Shaping an antibody Fv against CysL

A surface that mixes greasy side chains with polar groups poses a chemical problem: a binder must cover the first without stripping water from the second and leaving them unpaired. The site considered here, formed mostly by helices and loops, is such a surface. It belongs to CysL, an HTH-type transcriptional regulator from Burkholderiaceae, and the sequence may represent just one domain.

Target: MMTPLNWDLCRTFLAVLTEGSLSGAARALGITQPTVGRHIASLEAVLGQTLFTRSQTGLLPTDAAASLRVVTRV

Starting Fv: VH: QVQLQQSGPELVRPGVSVKISCKGSGYTIKYWGMHWVKQSHAESLEWIGVINASLDWTNYNQKFKDKATMTVDISSSTAYLELARLTSEDSAIYYCARVDAPSRSFLYWGQGTLVTVSS VL: DIVMTQTPKFLLVSAGDKVTITCKASQSVSNLLTWYQQKPGQSPKLLIYYASNRHTGVPDRFTGSGYGTDFTFTISTVQAEDLAVYFCQQRSSSPLTFGGGTKVEIK

Every structure here was modelled, and computation rather than experiment decided whether a swap helped, hurt or left binding alone. Antibody residues are marked HC (heavy chain) or LC (light chain), and unmarked ones are the target's. Numbering runs sequentially along each chain, not by an antibody scheme.

At the start, the Fv centred on the target's stretch from Glu44 to Thr50, with CDR-H1 reaching Pro4 and HC Trp57 lying across Leu47, Leu68 and Val71. Each round was compared with the incumbent, the best design up to that point.

Round 1. HC asparagine 52, which rested against Leu47 from CDR-H2, was changed to arginine. The variant came out far behind in the prediction. It could not be placed on the target with confidence, perhaps because a long, charged side chain fitted poorly beside that leucine.

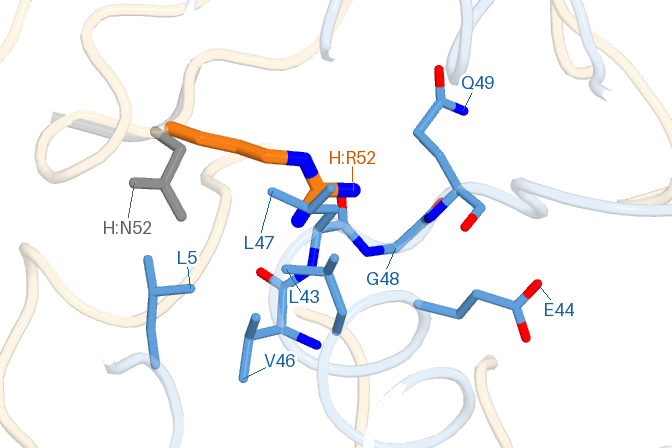
HC asparagine 52 to arginine, overlaid on the incumbent's pose near Leu5, Val46 and Leu47, with the old side chain gray, the new one orange and target residues blue. Throughout, dashed lines are the polar contacts of just the one model drawn; some don't hold up in repeat predictions, and the text doesn't count them.

Round 2. Two swaps came together: HC serine 54 to phenylalanine in CDR-H2, and HC alanine 101 to methionine in CDR-H3. The serine had only grazed Leu5, and the alanine Ala45. The pair came out ahead in the prediction and became the incumbent. HC Phe54 spread over Leu5, Asn6 and Trp7, HC Met101 lay against Ala45 and Val46, and HC Leu55 now reached Trp7. Covering more nonpolar surface probably helped, though this round could not divide the credit.

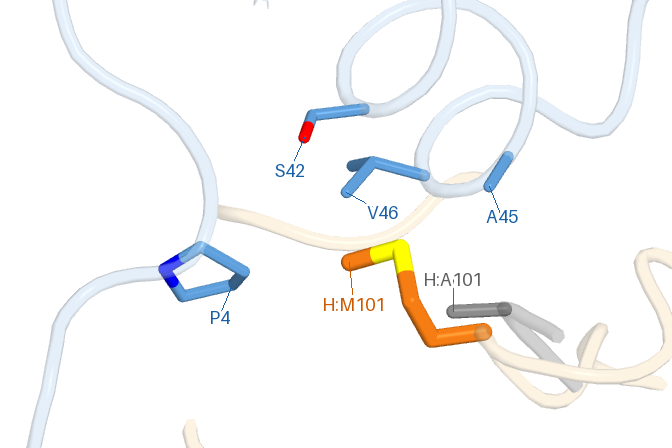
HC alanine 101 to methionine, with Pro4, Ser42, Ala45 and Val46.

Round 3. HC phenylalanine 54, the new cover for Leu5, Asn6 and Trp7, was swapped to alanine. The prediction put this design far behind. Alanine merely brushed Leu5, while HC Leu55 lost Trp7 and HC Met101 lost Val46. With the methionine unchanged, the result showed that the ring mattered, probably both as a contact and as a brace for other side chains.

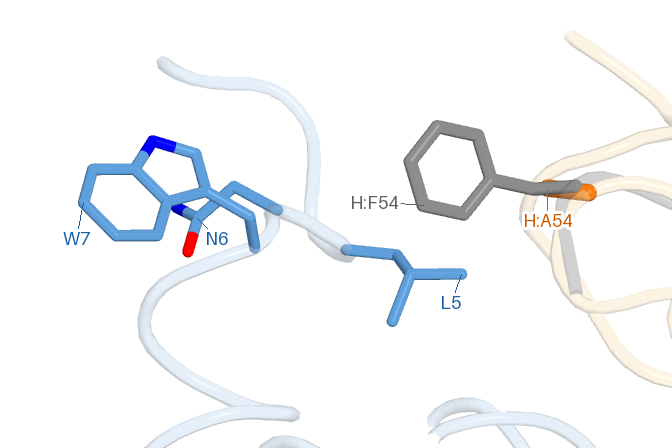
HC phenylalanine 54 to alanine, beside Leu5, Asn6 and Trp7.

Round 4. In CDR-H3, HC valine 99 had leaned on Gly48 and was swapped to serine. This came out ahead in the prediction and was carried forward. The serine hydrogen-bonded to the backbone of Ala45, and HC Met101 gained contact with Ser42. A small hydroxyl plausibly satisfied a backbone group that valine could not pair with.

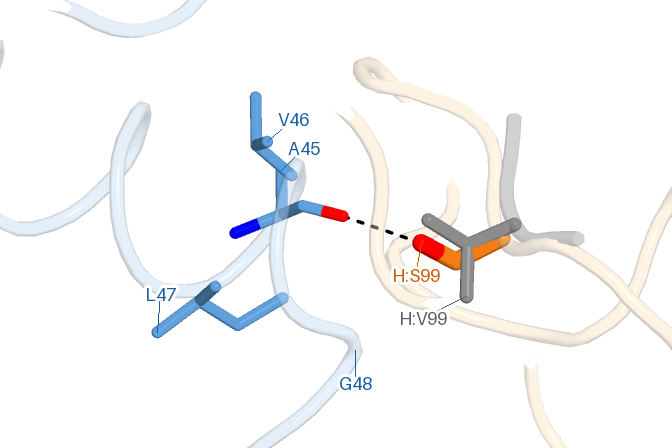
HC valine 99 to serine, alongside Ala45, Val46, Leu47 and Gly48.

Round 5. LC serine 92, in CDR-L3 and in faint contact with Thr50, Thr53 and Thr62, became aspartate. The design fell far behind in the prediction. No reliable binding pose emerged. A negative charge may have been unwelcome here, with no positive partner among those threonines.

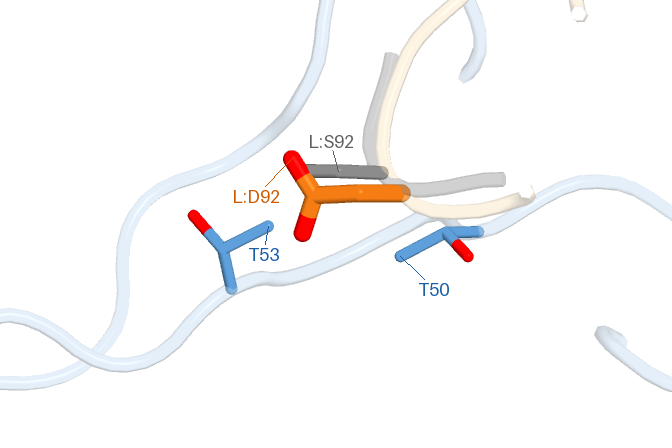
LC serine 92 to aspartate, near Thr50 and Thr53.

Round 6. LC arginine 91, whose backbone hydrogen-bonded to Thr50, was changed to aspartate. In the prediction, the variant finished far behind. The aspartate found no lasting contact and the pose shifted, separating HC Tyr31 from Leu5, HC His35 from the Leu47 backbone and HC Trp47 from Gln49. Although the bond had come from the backbone, the arginine's length or charge apparently helped seat the whole Fv.

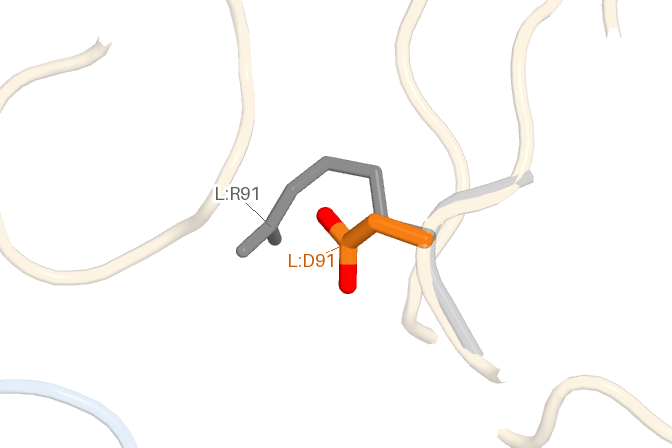
LC arginine 91 to aspartate, with the old binder overlaid on the new pose and no target residue close enough to draw.

Round 7. LC serine 92, still just skirting Thr50, Thr53 and Thr62, was swapped to glutamine. This came out level with the incumbent in the prediction and was not kept. Glutamine touched the same threonines just as lightly. Since a larger neutral residue was tolerated, aspartate's trouble more likely lay in charge than in size.

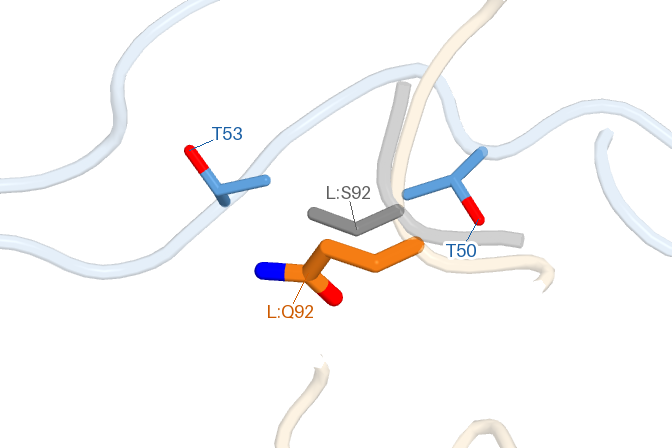
LC serine 92 to glutamine, near Thr50 and Thr53.

Round 8. HC tyrosine 31 to isoleucine was paired with LC leucine 32 to aspartate. From CDR-H1, the tyrosine had covered Thr3, Pro4 and Leu5, while the leucine in CDR-L1 had rested on Thr50. Together they came out far behind in the prediction. The model gave no trustworthy pose. Losing a flat ring against proline, putting a charge against Thr50, or both could have been responsible.

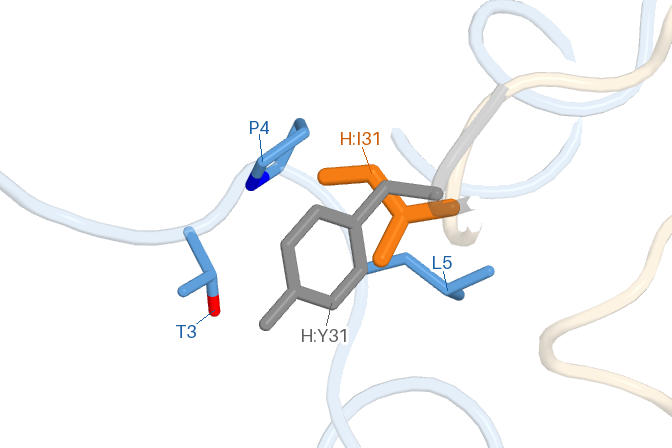
HC tyrosine 31 to isoleucine, overlaid on the incumbent's pose beside Thr3, Pro4 and Leu5.

Round 9. The swaps were HC phenylalanine 54 to serine and HC methionine 101 to glutamine. The ring had lain on Leu5, Asn6 and Trp7, and the methionine on Ser42, Ala45 and Val46. The prediction left this pair far behind. HC Ser54 formed a hydrogen bond with Asn6, and HC Gln101 held on to Ala45 alone. The new bond seemed a poor trade for the lost nonpolar packing, although glutamine's share of the damage was unclear.

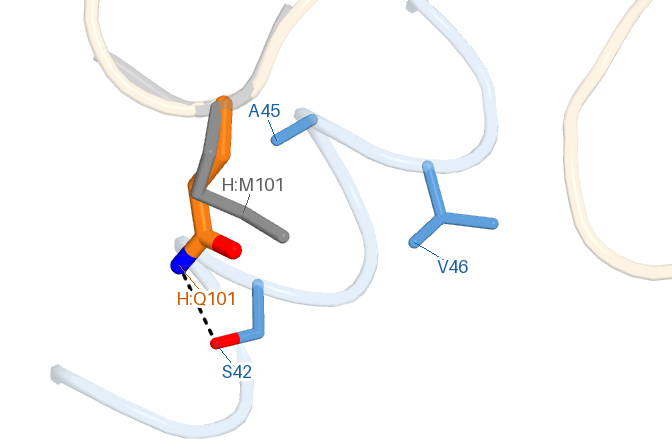
HC methionine 101 to glutamine, with Ser42, Ala45 and Val46.

Round 10. LC leucine 32 went to proline and LC arginine 91 to asparagine. Both had met Thr50, the first by packing and the second through its backbone. This design, too, came out far behind in the prediction. Its placement on the target was uncertain. Proline may have distorted CDR-L1, or the short asparagine may have failed to stand in for arginine; the two could not be separated.

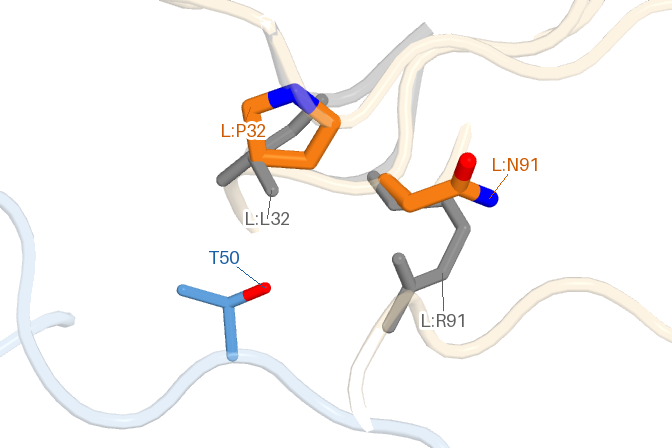
LC arginine 91 to asparagine and LC leucine 32 to proline, overlaid on the incumbent's pose near Thr50.

Round 11. HC arginine 104, which formed a salt bridge with Glu44 and touched Ala45 from CDR-H3, was swapped to lysine. The variant moved ahead in the prediction and took over as incumbent. Lysine kept the salt bridge and packed along Ala41, Glu44 and Ala45. Its slimmer tip may have suited the helix better, but arginine had made these same contacts in the starting design, so they explain the gain only weakly.

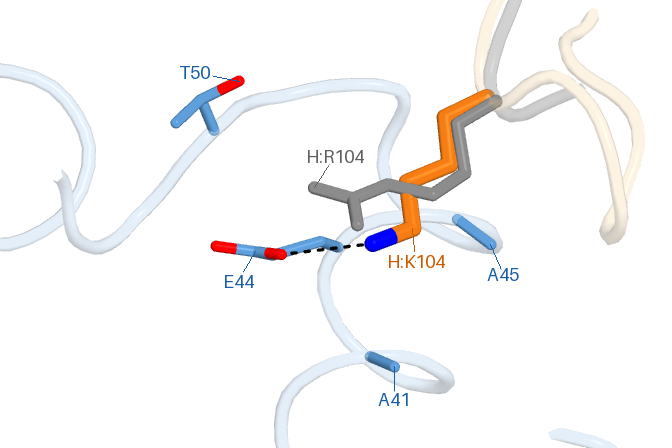
HC arginine 104 to lysine, with Ala41, Glu44, Ala45 and Thr50.

Round 12. HC valine 50, set against Gln49 in CDR-H2, became threonine. It ended far behind in the prediction. Threonine hydrogen-bonded to Gln49, but HC Tyr31 lost Thr3, HC Trp32 lost Pro4 and HC His35 lost its bond to the Leu47 backbone. The two side chains have nearly the same shape, so the added polarity probably nudged the interface out of alignment.

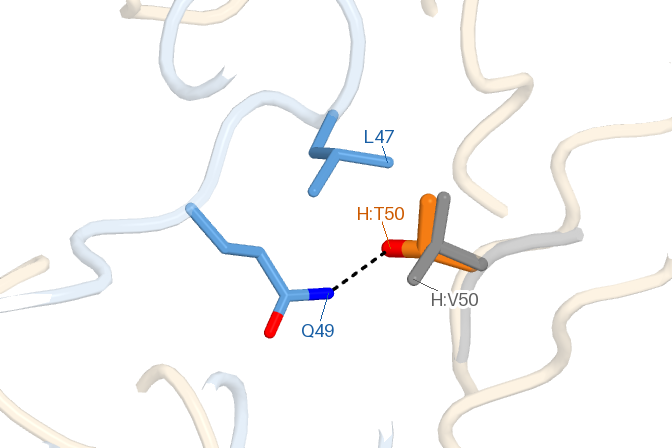
HC valine 50 to threonine, beside Leu47 and Gln49.

Round 13. HC serine 99, the hydrogen-bond partner of the Ala45 backbone, was changed to histidine. The prediction placed it far behind the incumbent. No convincing pose was found. A position that had accommodated valine and preferred serine probably lacked room for a ring.

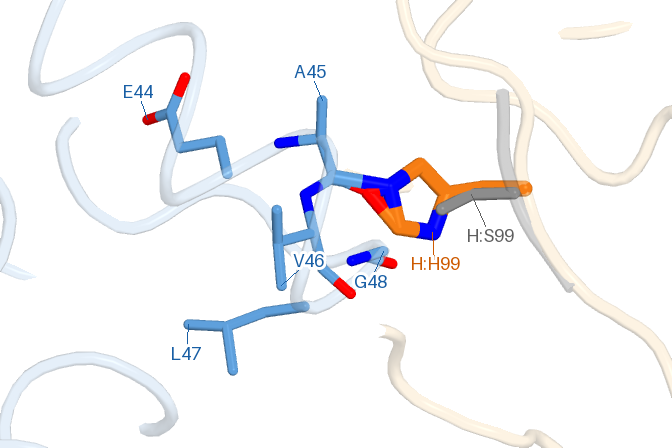
HC serine 99 to histidine, overlaid on the incumbent's pose along Glu44 to Gly48.

Round 14. HC phenylalanine 54 to isoleucine came with LC arginine 91 to glutamine. The former had covered Leu5, Asn6 and Trp7, and the latter had bonded to Thr50 through its backbone. The combination came out far behind in the prediction. LC Gln91 preserved that bond, but HC Ile54 made no persistent contact and HC Lys104 lost Ala41. Isoleucine seemed to lack the ring's reach, though removing the arginine may also have contributed.

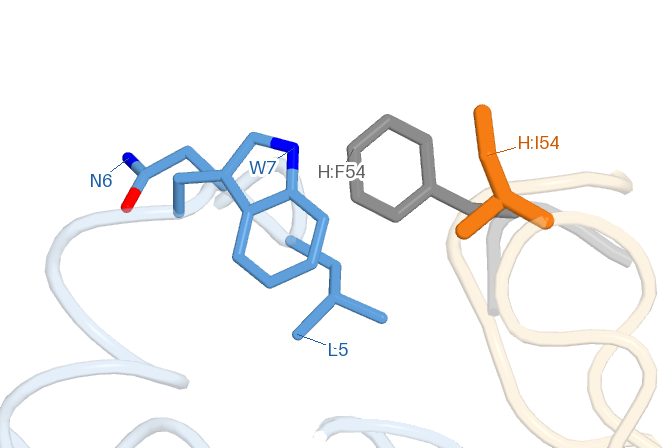
HC phenylalanine 54 to isoleucine, with Leu5, Asn6 and Trp7.

Round 15. HC threonine 28, a CDR-H1 residue that only grazed Met1, was swapped to isoleucine. The two designs came out about even in the prediction, and the incumbent stayed. Isoleucine had no consistent contact with the target, suggesting that this position lay too far out to matter much.

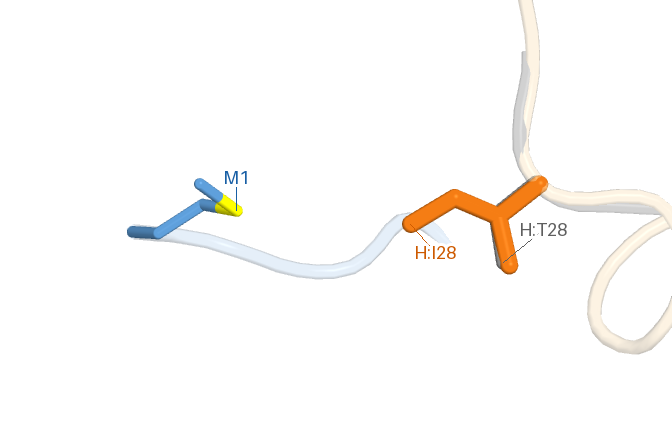
HC threonine 28 to isoleucine, near Met1.

The best design was the one from round 11, carrying HC Phe54, Ser99, Met101 and Lys104 with an unchanged light chain. It came out far ahead of the start in the prediction, with a confidently modelled interface.

Final Fv: VH: QVQLQQSGPELVRPGVSVKISCKGSGYTIKYWGMHWVKQSHAESLEWIGVINAFLDWTNYNQKFKDKATMTVDISSSTAYLELARLTSEDSAIYYCARSDMPSKSFLYWGQGTLVTVSS VL: DIVMTQTPKFLLVSAGDKVTITCKASQSVSNLLTWYQQKPGQSPKLLIYYASNRHTGVPDRFTGSGYGTDFTFTISTVQAEDLAVYFCQQRSSSPLTFGGGTKVEIK

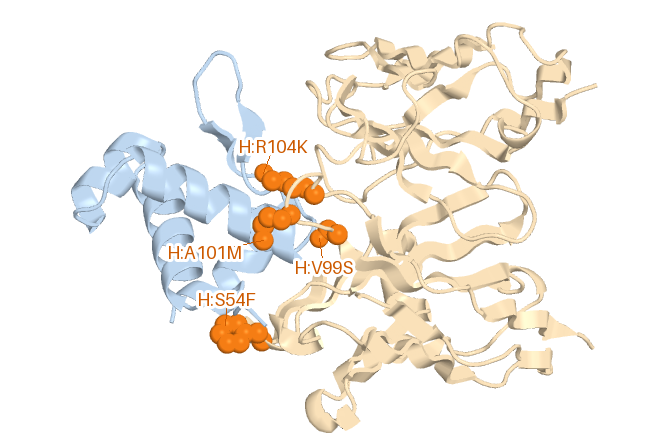
The final complex, with the target pale blue, the binder pale orange and the side chains that differ from the start as orange spheres.

For this target, the predictions favor broad nonpolar cover near its N-terminus, with an aromatic ring at HC 54 over Leu5 and Trp7. Along the helix from Ala41 to Val46, they favor a small hydroxyl at HC 99 for the Ala45 backbone and a lysine at HC 104 for Glu44. Methionine at HC 101 fitted there too, but was never tested alone.

The modelled interface also rests on HC Tyr31 and Trp32 at Pro4, HC Gly33 and His35 bonding to the target's backbone, HC Trp57 across the leucines and HC Asn59 at Gln49, though these were not probed individually. The predictions favor keeping HC Val50 nonpolar, HC Asn52 compact and LC Arg91 in place, and give no reason to replace LC Leu32. They argue against bulk at HC 99, aspartate at LC 91 or 92, and hydrogen bonds gained at the cost of existing packing.